Student: The target is an AAA ATPase from the Terrabacteria group: MIISEVSQGQKAPYSVSGTVLTVGTVAIDLQERQQSVQNVVNVCLDNQLQTMAEGLGAWYVATIVIPPRQRQLTPTGELDEDENEIMTEIGLPLDTNRVELRLWGLPQAYNQESIPEESNEEVSE

The starting design is a 65-residue minibinder: NSKVEMSAKEERAFRRLIAELQAEGLPLDDPKMAEKVRKKYGEEKAKIYEKGRRYDLYNFLRKNQ

Structure prediction before any mutation:
Amino acid sequence: MIISEVSQGQKAPYSVSGTVLTVGTVAIDLQERQQSVQNVVNVCLDNQLQTMAEGLGAWYVATIVIPPRQRQLTPTGELDEDENEIMTEIGLPLDTNRVELRLWGLPQAYNQESIPEESNEEVSE
Amino acid sequence: NSKVEMSAKEERAFRRLIAELQAEGLPLDDPKMAEKVRKKYGEEKAKIYEKGRRYDLYNFLRKNQ
Repeated sequence: MIISEVSQGQKAPYSVSGTVLTVGTVAIDLQERQQSVQNVVNVCLDNQLQTMAEGLGAWYVATIVIPPRQRQLTPTGELDEDENEIMTEIGLPLDTNRVELRLWGLPQAYNQESIPEESNEEVSE
Repeated sequence: NSKVEMSAKEERAFRRLIAELQAEGLPLDDPKMAEKVRKKYGEEKAKIYEKGRRYDLYNFLRKNQ
């Protein structure tokens, strides 16, 4: 995963488990969200600066850039009328190393003490 | 609703502007935020702000299909 810090300040904690990225209290299945084009997913705080949620909000916490699905031409095992191999296009699984996580500084008023994964969390690649 | 597209240059400008607004403590759900951006940073940045917020909303709503 590509990590970028967009602004100064403390960042929300994050973890990756398989294809699921968790930022603060918000979990996003990156593979389910991958599309044929780039997909940009934002996590924001509400106008009370208390609740994180995916979507448009009052304060950007994270911006997740999910790359387009990669495709591979693969033989079907059958031949056409001219005895050429019939090919099909197979979508490849998400490569989480190609996902970018952009982290924004949290507001000074935000309290993170309720986020239990801050320490001892393993960041996988 | 209408598809919103941003070039890489436009997106960088939008994200940089957001970082500046958040460093000032300005909540982005203010319905007058584009006007505040226009007064403080000029019309060009206000247009980038409006476009970027619509772009992010479009991407969010698109996932519900």

Where do they meet?

Tutor: The target offers strands carrying N42, E54, A58, W59, Y60, R102 and W104, and loops carrying Q35, N47 and G55 through G57. The binder meets them with its first and third helices and the loop containing L28 and D29. All structures and outcomes here are a model's predictions, plausible but unverified by experiment.

Student: What does L26->F do in that binder loop?

Tutor: It ranks about level with the start, so L26 stays. Leucine and phenylalanine both only graze target A58, and the ring finds no new partner.

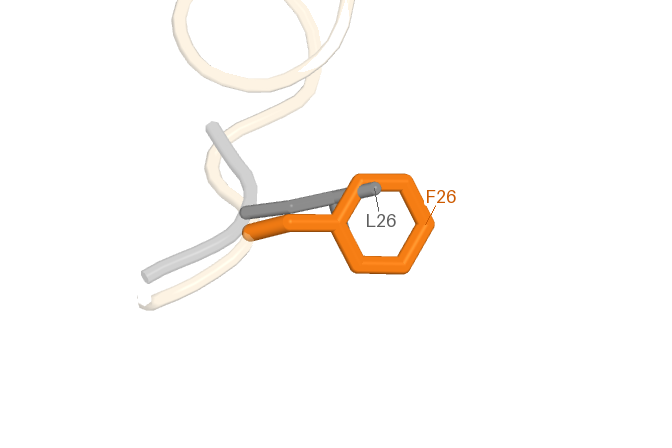
L26->F has the old side chain in gray and the new in orange, with target residues, otherwise blue, too distant to draw. Here and below, any dashes link polar atoms that lie close in one sampled model; the text follows the consensus of the predictions, so the two can differ.

Student: And D29->N, further along the loop?

Tutor: That mutant is inferior by the score. Aspartate hydrogen-bonds to target N47 and rests against A58. Asparagine touches both but loses the bond, suggesting that the carboxylate is the better acceptor here.

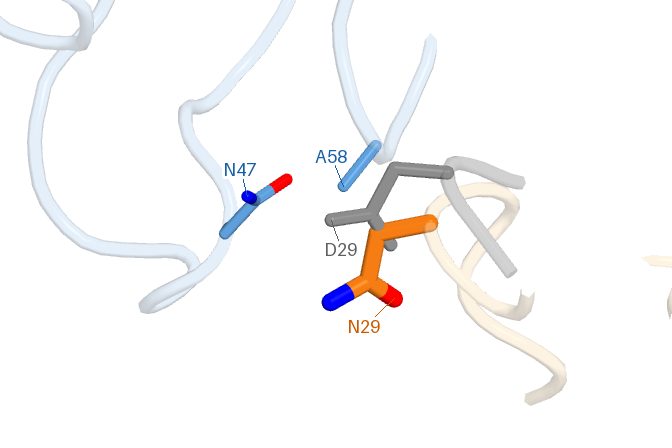
D29->N is shown with target N47 and A58.

Student: How does F60->K fare in the third helix?

Tutor: It ranks lower. Phenylalanine lies against target E54 and G55, while lysine keeps only G55 and forms no salt bridge with E54. Binder D29 also loses its bond to target N47. A flat ring probably covers this surface better than a flexible, charged chain.

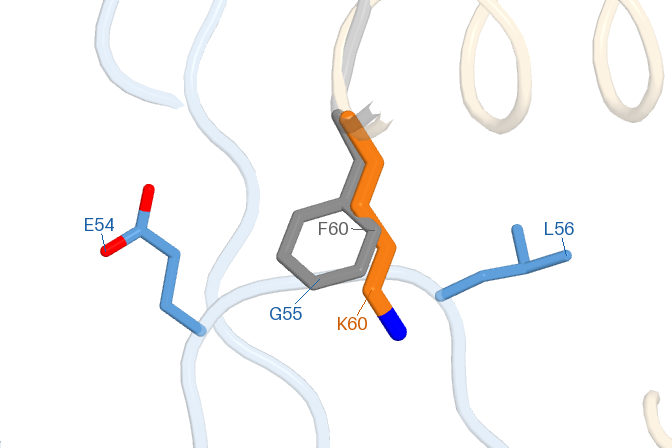
F60->K is shown with target E54, G55 and L56.

Student: What about F60->Y?

Tutor: The ranking hardly moves, and F60 stays. Tyrosine covers the same target residues, E54 and G55, so the ring seems to be what counts, with little added by the hydroxyl.

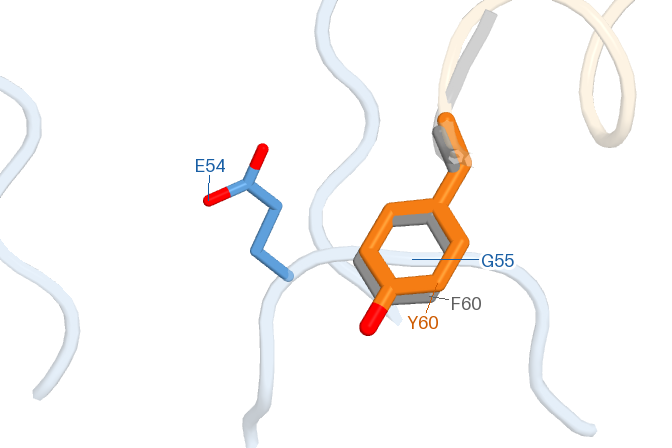
F60->Y appears beside target E54 and G55.

Student: And its neighbor, N59->P?

Tutor: This mutant is far inferior by the score. Either residue merely brushes target V40, but with proline, binder F60 leaves target E54 and G55, and binder R62 loses its hydrogen bond to target Q35. Proline lacks a backbone amide hydrogen and likely distorts the helix that positions them.

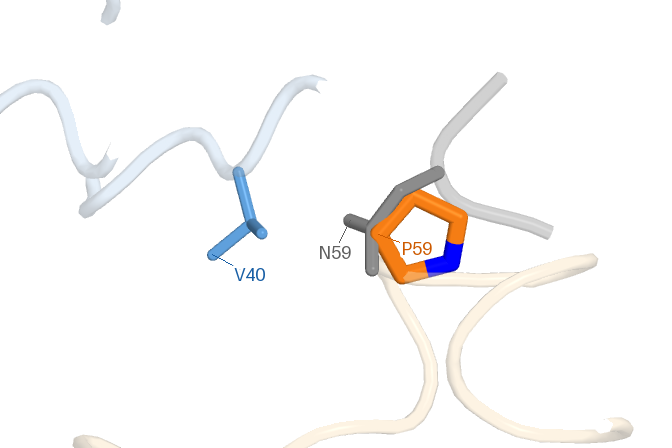
N59->P appears beside target V40.

Student: What happens with D56->K, in the same helix?

Tutor: It ranks far lower. Binder D56 hydrogen-bonds to target N42 and Y60 and sits against that tyrosine. With lysine, the model cannot place the binder reliably. A longer, positive side chain presumably cannot replace a short hydrogen-bond acceptor.

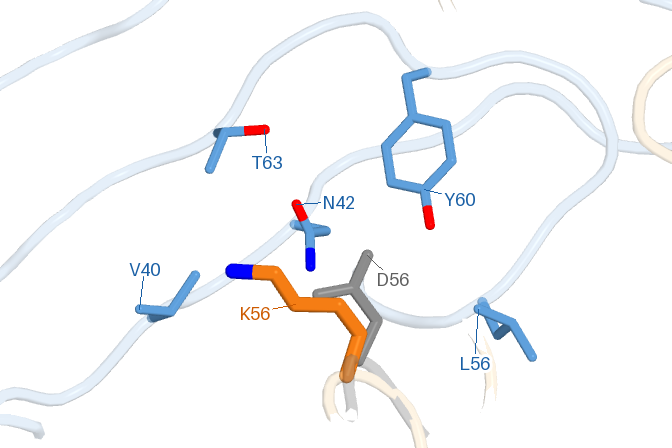
D56->K is laid onto the earlier design's pose, near target V40, N42 and Y60.

Student: And D56->N?

Tutor: It too is far inferior by the score. The binder shifts, and asparagine trades the bonds to target N42 and Y60 for one to the backbone of G57. Binder R62 also lets go of target Q35. Since the size is nearly unchanged, the charge or the paired acceptor oxygens probably matter.

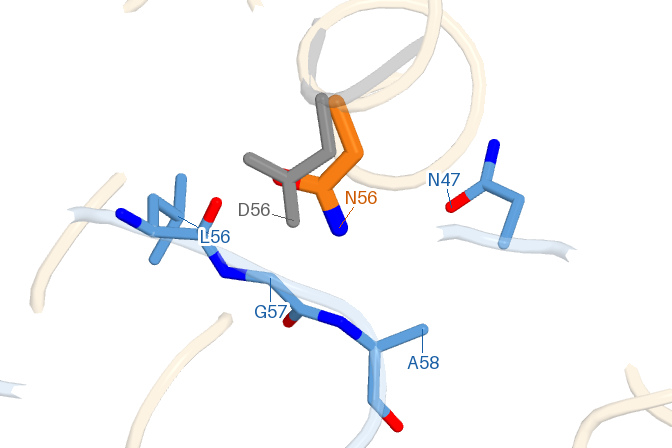
D56->N is shown with the old binder laid onto the new pose, near target N47, L56, G57 and A58.

Student: What about D56->Y?

Tutor: The mutant ranks far lower, leaving the start as the working design. No dependable placement emerges, so there are no new contacts to read. The ring may be too bulky for the spot where aspartate bonds to target N42 and Y60.

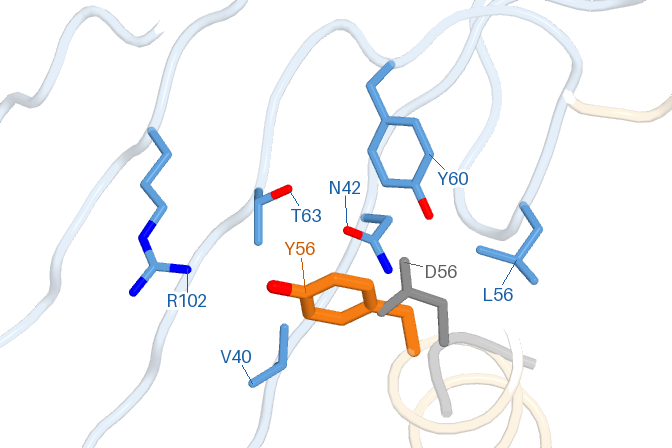
D56->Y is shown with target residues including N42, Y60 and R102.

Student: Back in the binder loop, what does P27->F do?

Tutor: It is superior by the score and becomes the working design. Proline scarcely reaches target A58, whereas phenylalanine nestles against N47, L49, A58 and W59. Covering this largely hydrophobic patch plausibly explains the gain.

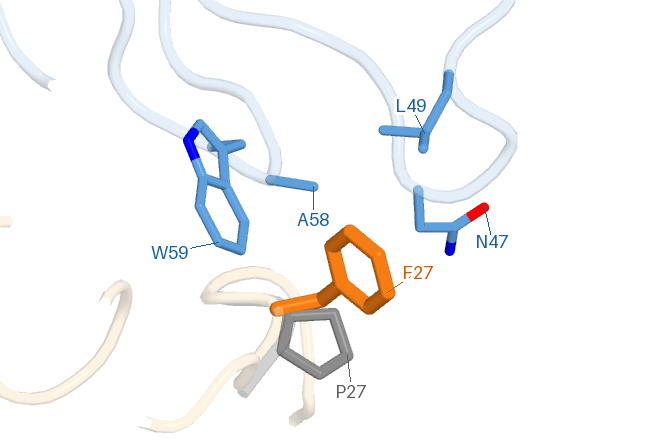
P27->F appears among target N47, L49, A58 and W59.

Student: How about K63->E, near the binder's C-terminus?

Tutor: It roughly ties with the working design and is not kept. Lysine forms a salt bridge with target E54 but sits near the positive R33. Glutamate only skims target R33, Q35 and N39, while binder R62 gains a hydrogen bond to the backbone of target Q38. The gains and losses may cancel.

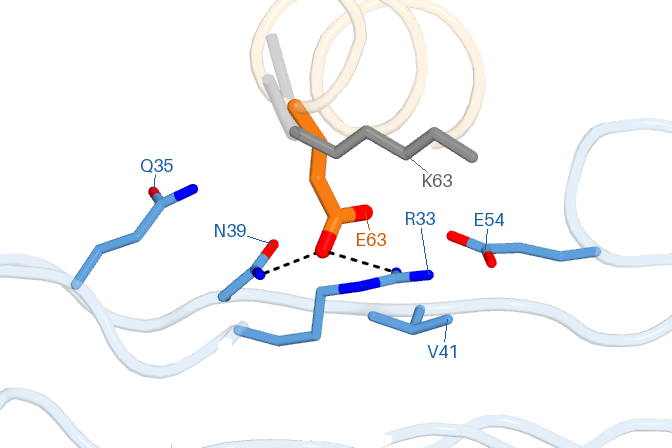
K63->E is shown with target residues including R33, Q35, N39 and E54.

Student: And L28->F, next to the binder's F27?

Tutor: That ranks far lower. Both residues make a backbone-to-backbone hydrogen bond with target A58 and lie against A58 and Y60, so the contacts don't explain the drop. The larger, stiffer ring may simply fit less well.

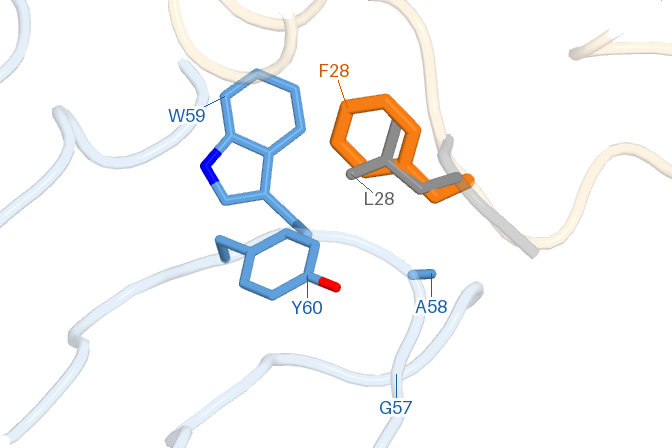
L28->F appears beside target G57, A58, W59 and Y60.

Student: In the first helix, what comes of Q22->I?

Tutor: By the score, it is far inferior. Glutamine leans on target W59 and Y60 and hydrogen-bonds to the Y60 backbone. Isoleucine's side chain cannot make that bond, which may be why the model finds no convincing arrangement for the complex.

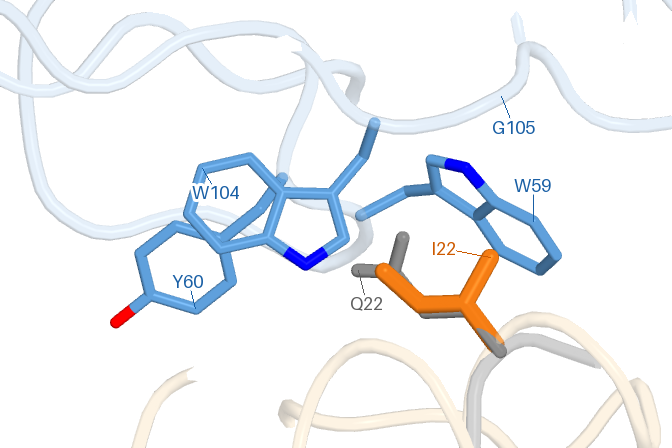
Q22->I is laid onto the earlier design's pose, near target W59, Y60, W104 and G105.

Student: And Q22->N?

Tutor: It also ranks far lower. Asparagine still touches target W59 and bonds to the Y60 backbone, even adding a bond to the A58 backbone, but loses the close fit against Y60. An amide alone is apparently insufficient, and glutamine's extra reach seems to matter.

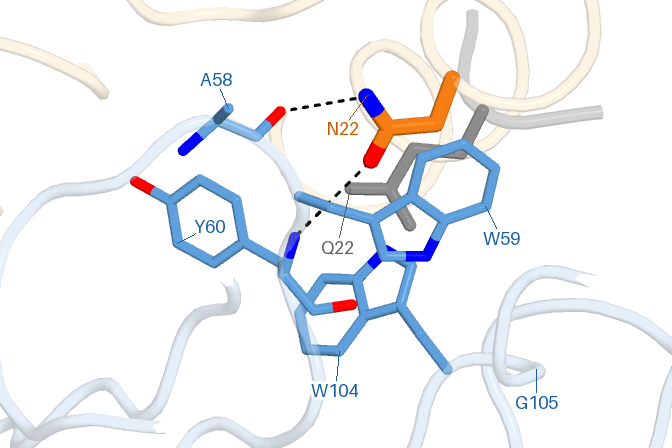
Q22->N is shown with target residues including A58, W59 and Y60.

Student: What does R15->D do, earlier in that helix?

Tutor: This mutant ranks higher, so D15 joins F27 in the working design. Arginine puts a positive charge near target R102. Aspartate forms a salt bridge with it instead, while keeping contact with target W104. Turning repulsion into attraction is the likely benefit.

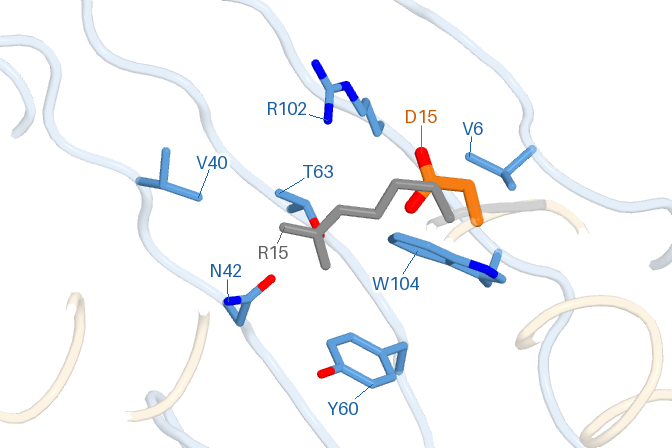
R15->D appears among target residues including Y60, R102 and W104.

Student: How does L57->E fare in the third helix?

Tutor: It is comparable by the score, and L57 stays. Both side chains rest against target L56, with glutamate's methylene groups perhaps standing in for leucine.

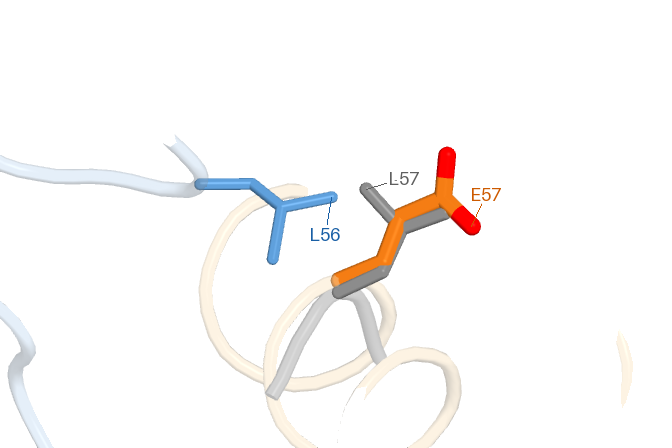
L57->E appears beside target L56.

Student: What about D56->Y with F27 and D15 now in the binder?

Tutor: It ranks far lower than the working design. Tyrosine now settles against target V40, N42 and Y60, but makes neither of aspartate's hydrogen bonds. Binder R53 also loses its contact with target L56 and Y60, including its bond to Y60. The ring appears to disrupt a polar network that its packing cannot replace.

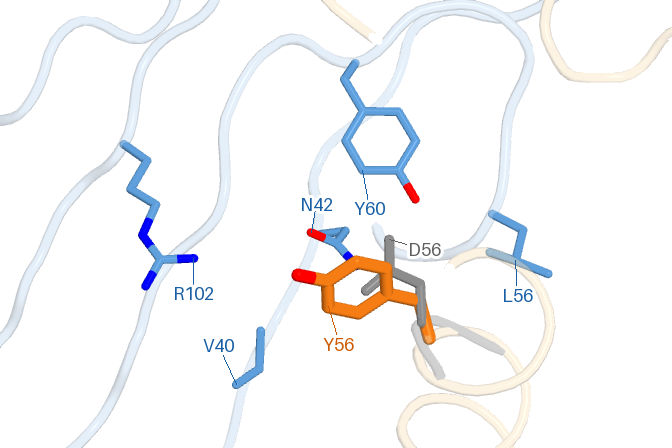
D56->Y is shown with target V40, N42, L56, Y60 and R102.

Student: And V37->I, in the binder's second helix?

Tutor: The rank is essentially unchanged, so valine stays. Neither residue makes lasting contact with the target, which fits an extra methyl group having little effect.

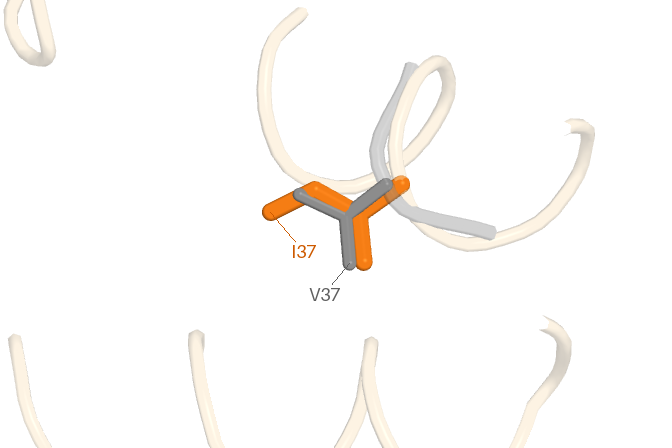
V37->I is shown with no target residue near enough to draw.

Student: Which design is best overall?

Tutor: The one carrying P27->F and R15->D, which is far superior to the start by the score and has a confidently predicted interface: NSKVEMSAKEERAFDRLIAELQAEGLFLDDPKMAEKVRKKYGEEKAKIYEKGRRYDLYNFLRKNQ

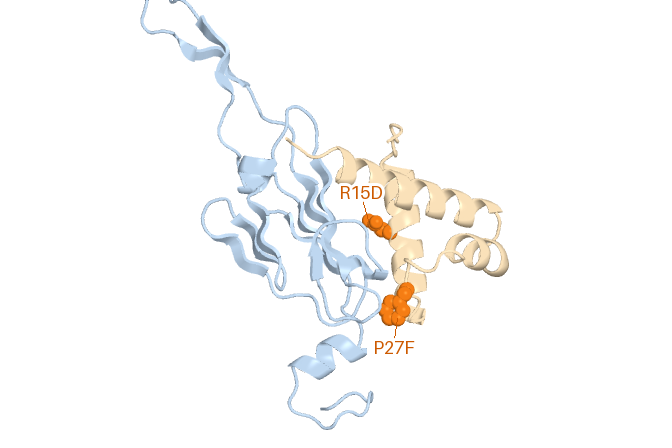
The whole final complex has the target in pale blue and the binder in pale orange, with the side chains from P27->F and R15->D as orange spheres.

Student: So what does this target want from a binder?

Tutor: The predictions favor surrounding target Y60 with both packing and hydrogen bonds. Binder F14, I18 and L28 supply hydrophobic contact, Q22 bonds to its backbone, and R53 and D56 also bond to it, with D56 reaching target N42 as well. Aspartate at 56, glutamine at 22 and leucine at 28 far outrank every replacement tried.

Around that center, they favor an aromatic ring at binder position 27 for the patch by target L49 and W59, another at 60 over target E54 and G55, and aspartate at 29 for target N47. Acidic side chains at 11 and 15 pair with target R102. Binder positions 26, 37, 57 and 63 each tolerate the one mutation tried.

They disfavor a positive charge at 15, lysine at 60, proline at 59 within the helix, and a larger ring at 28. Even mild-looking swaps to asparagine at 22, 29 or 56 are predicted to cost, so both length and charge deserve care there.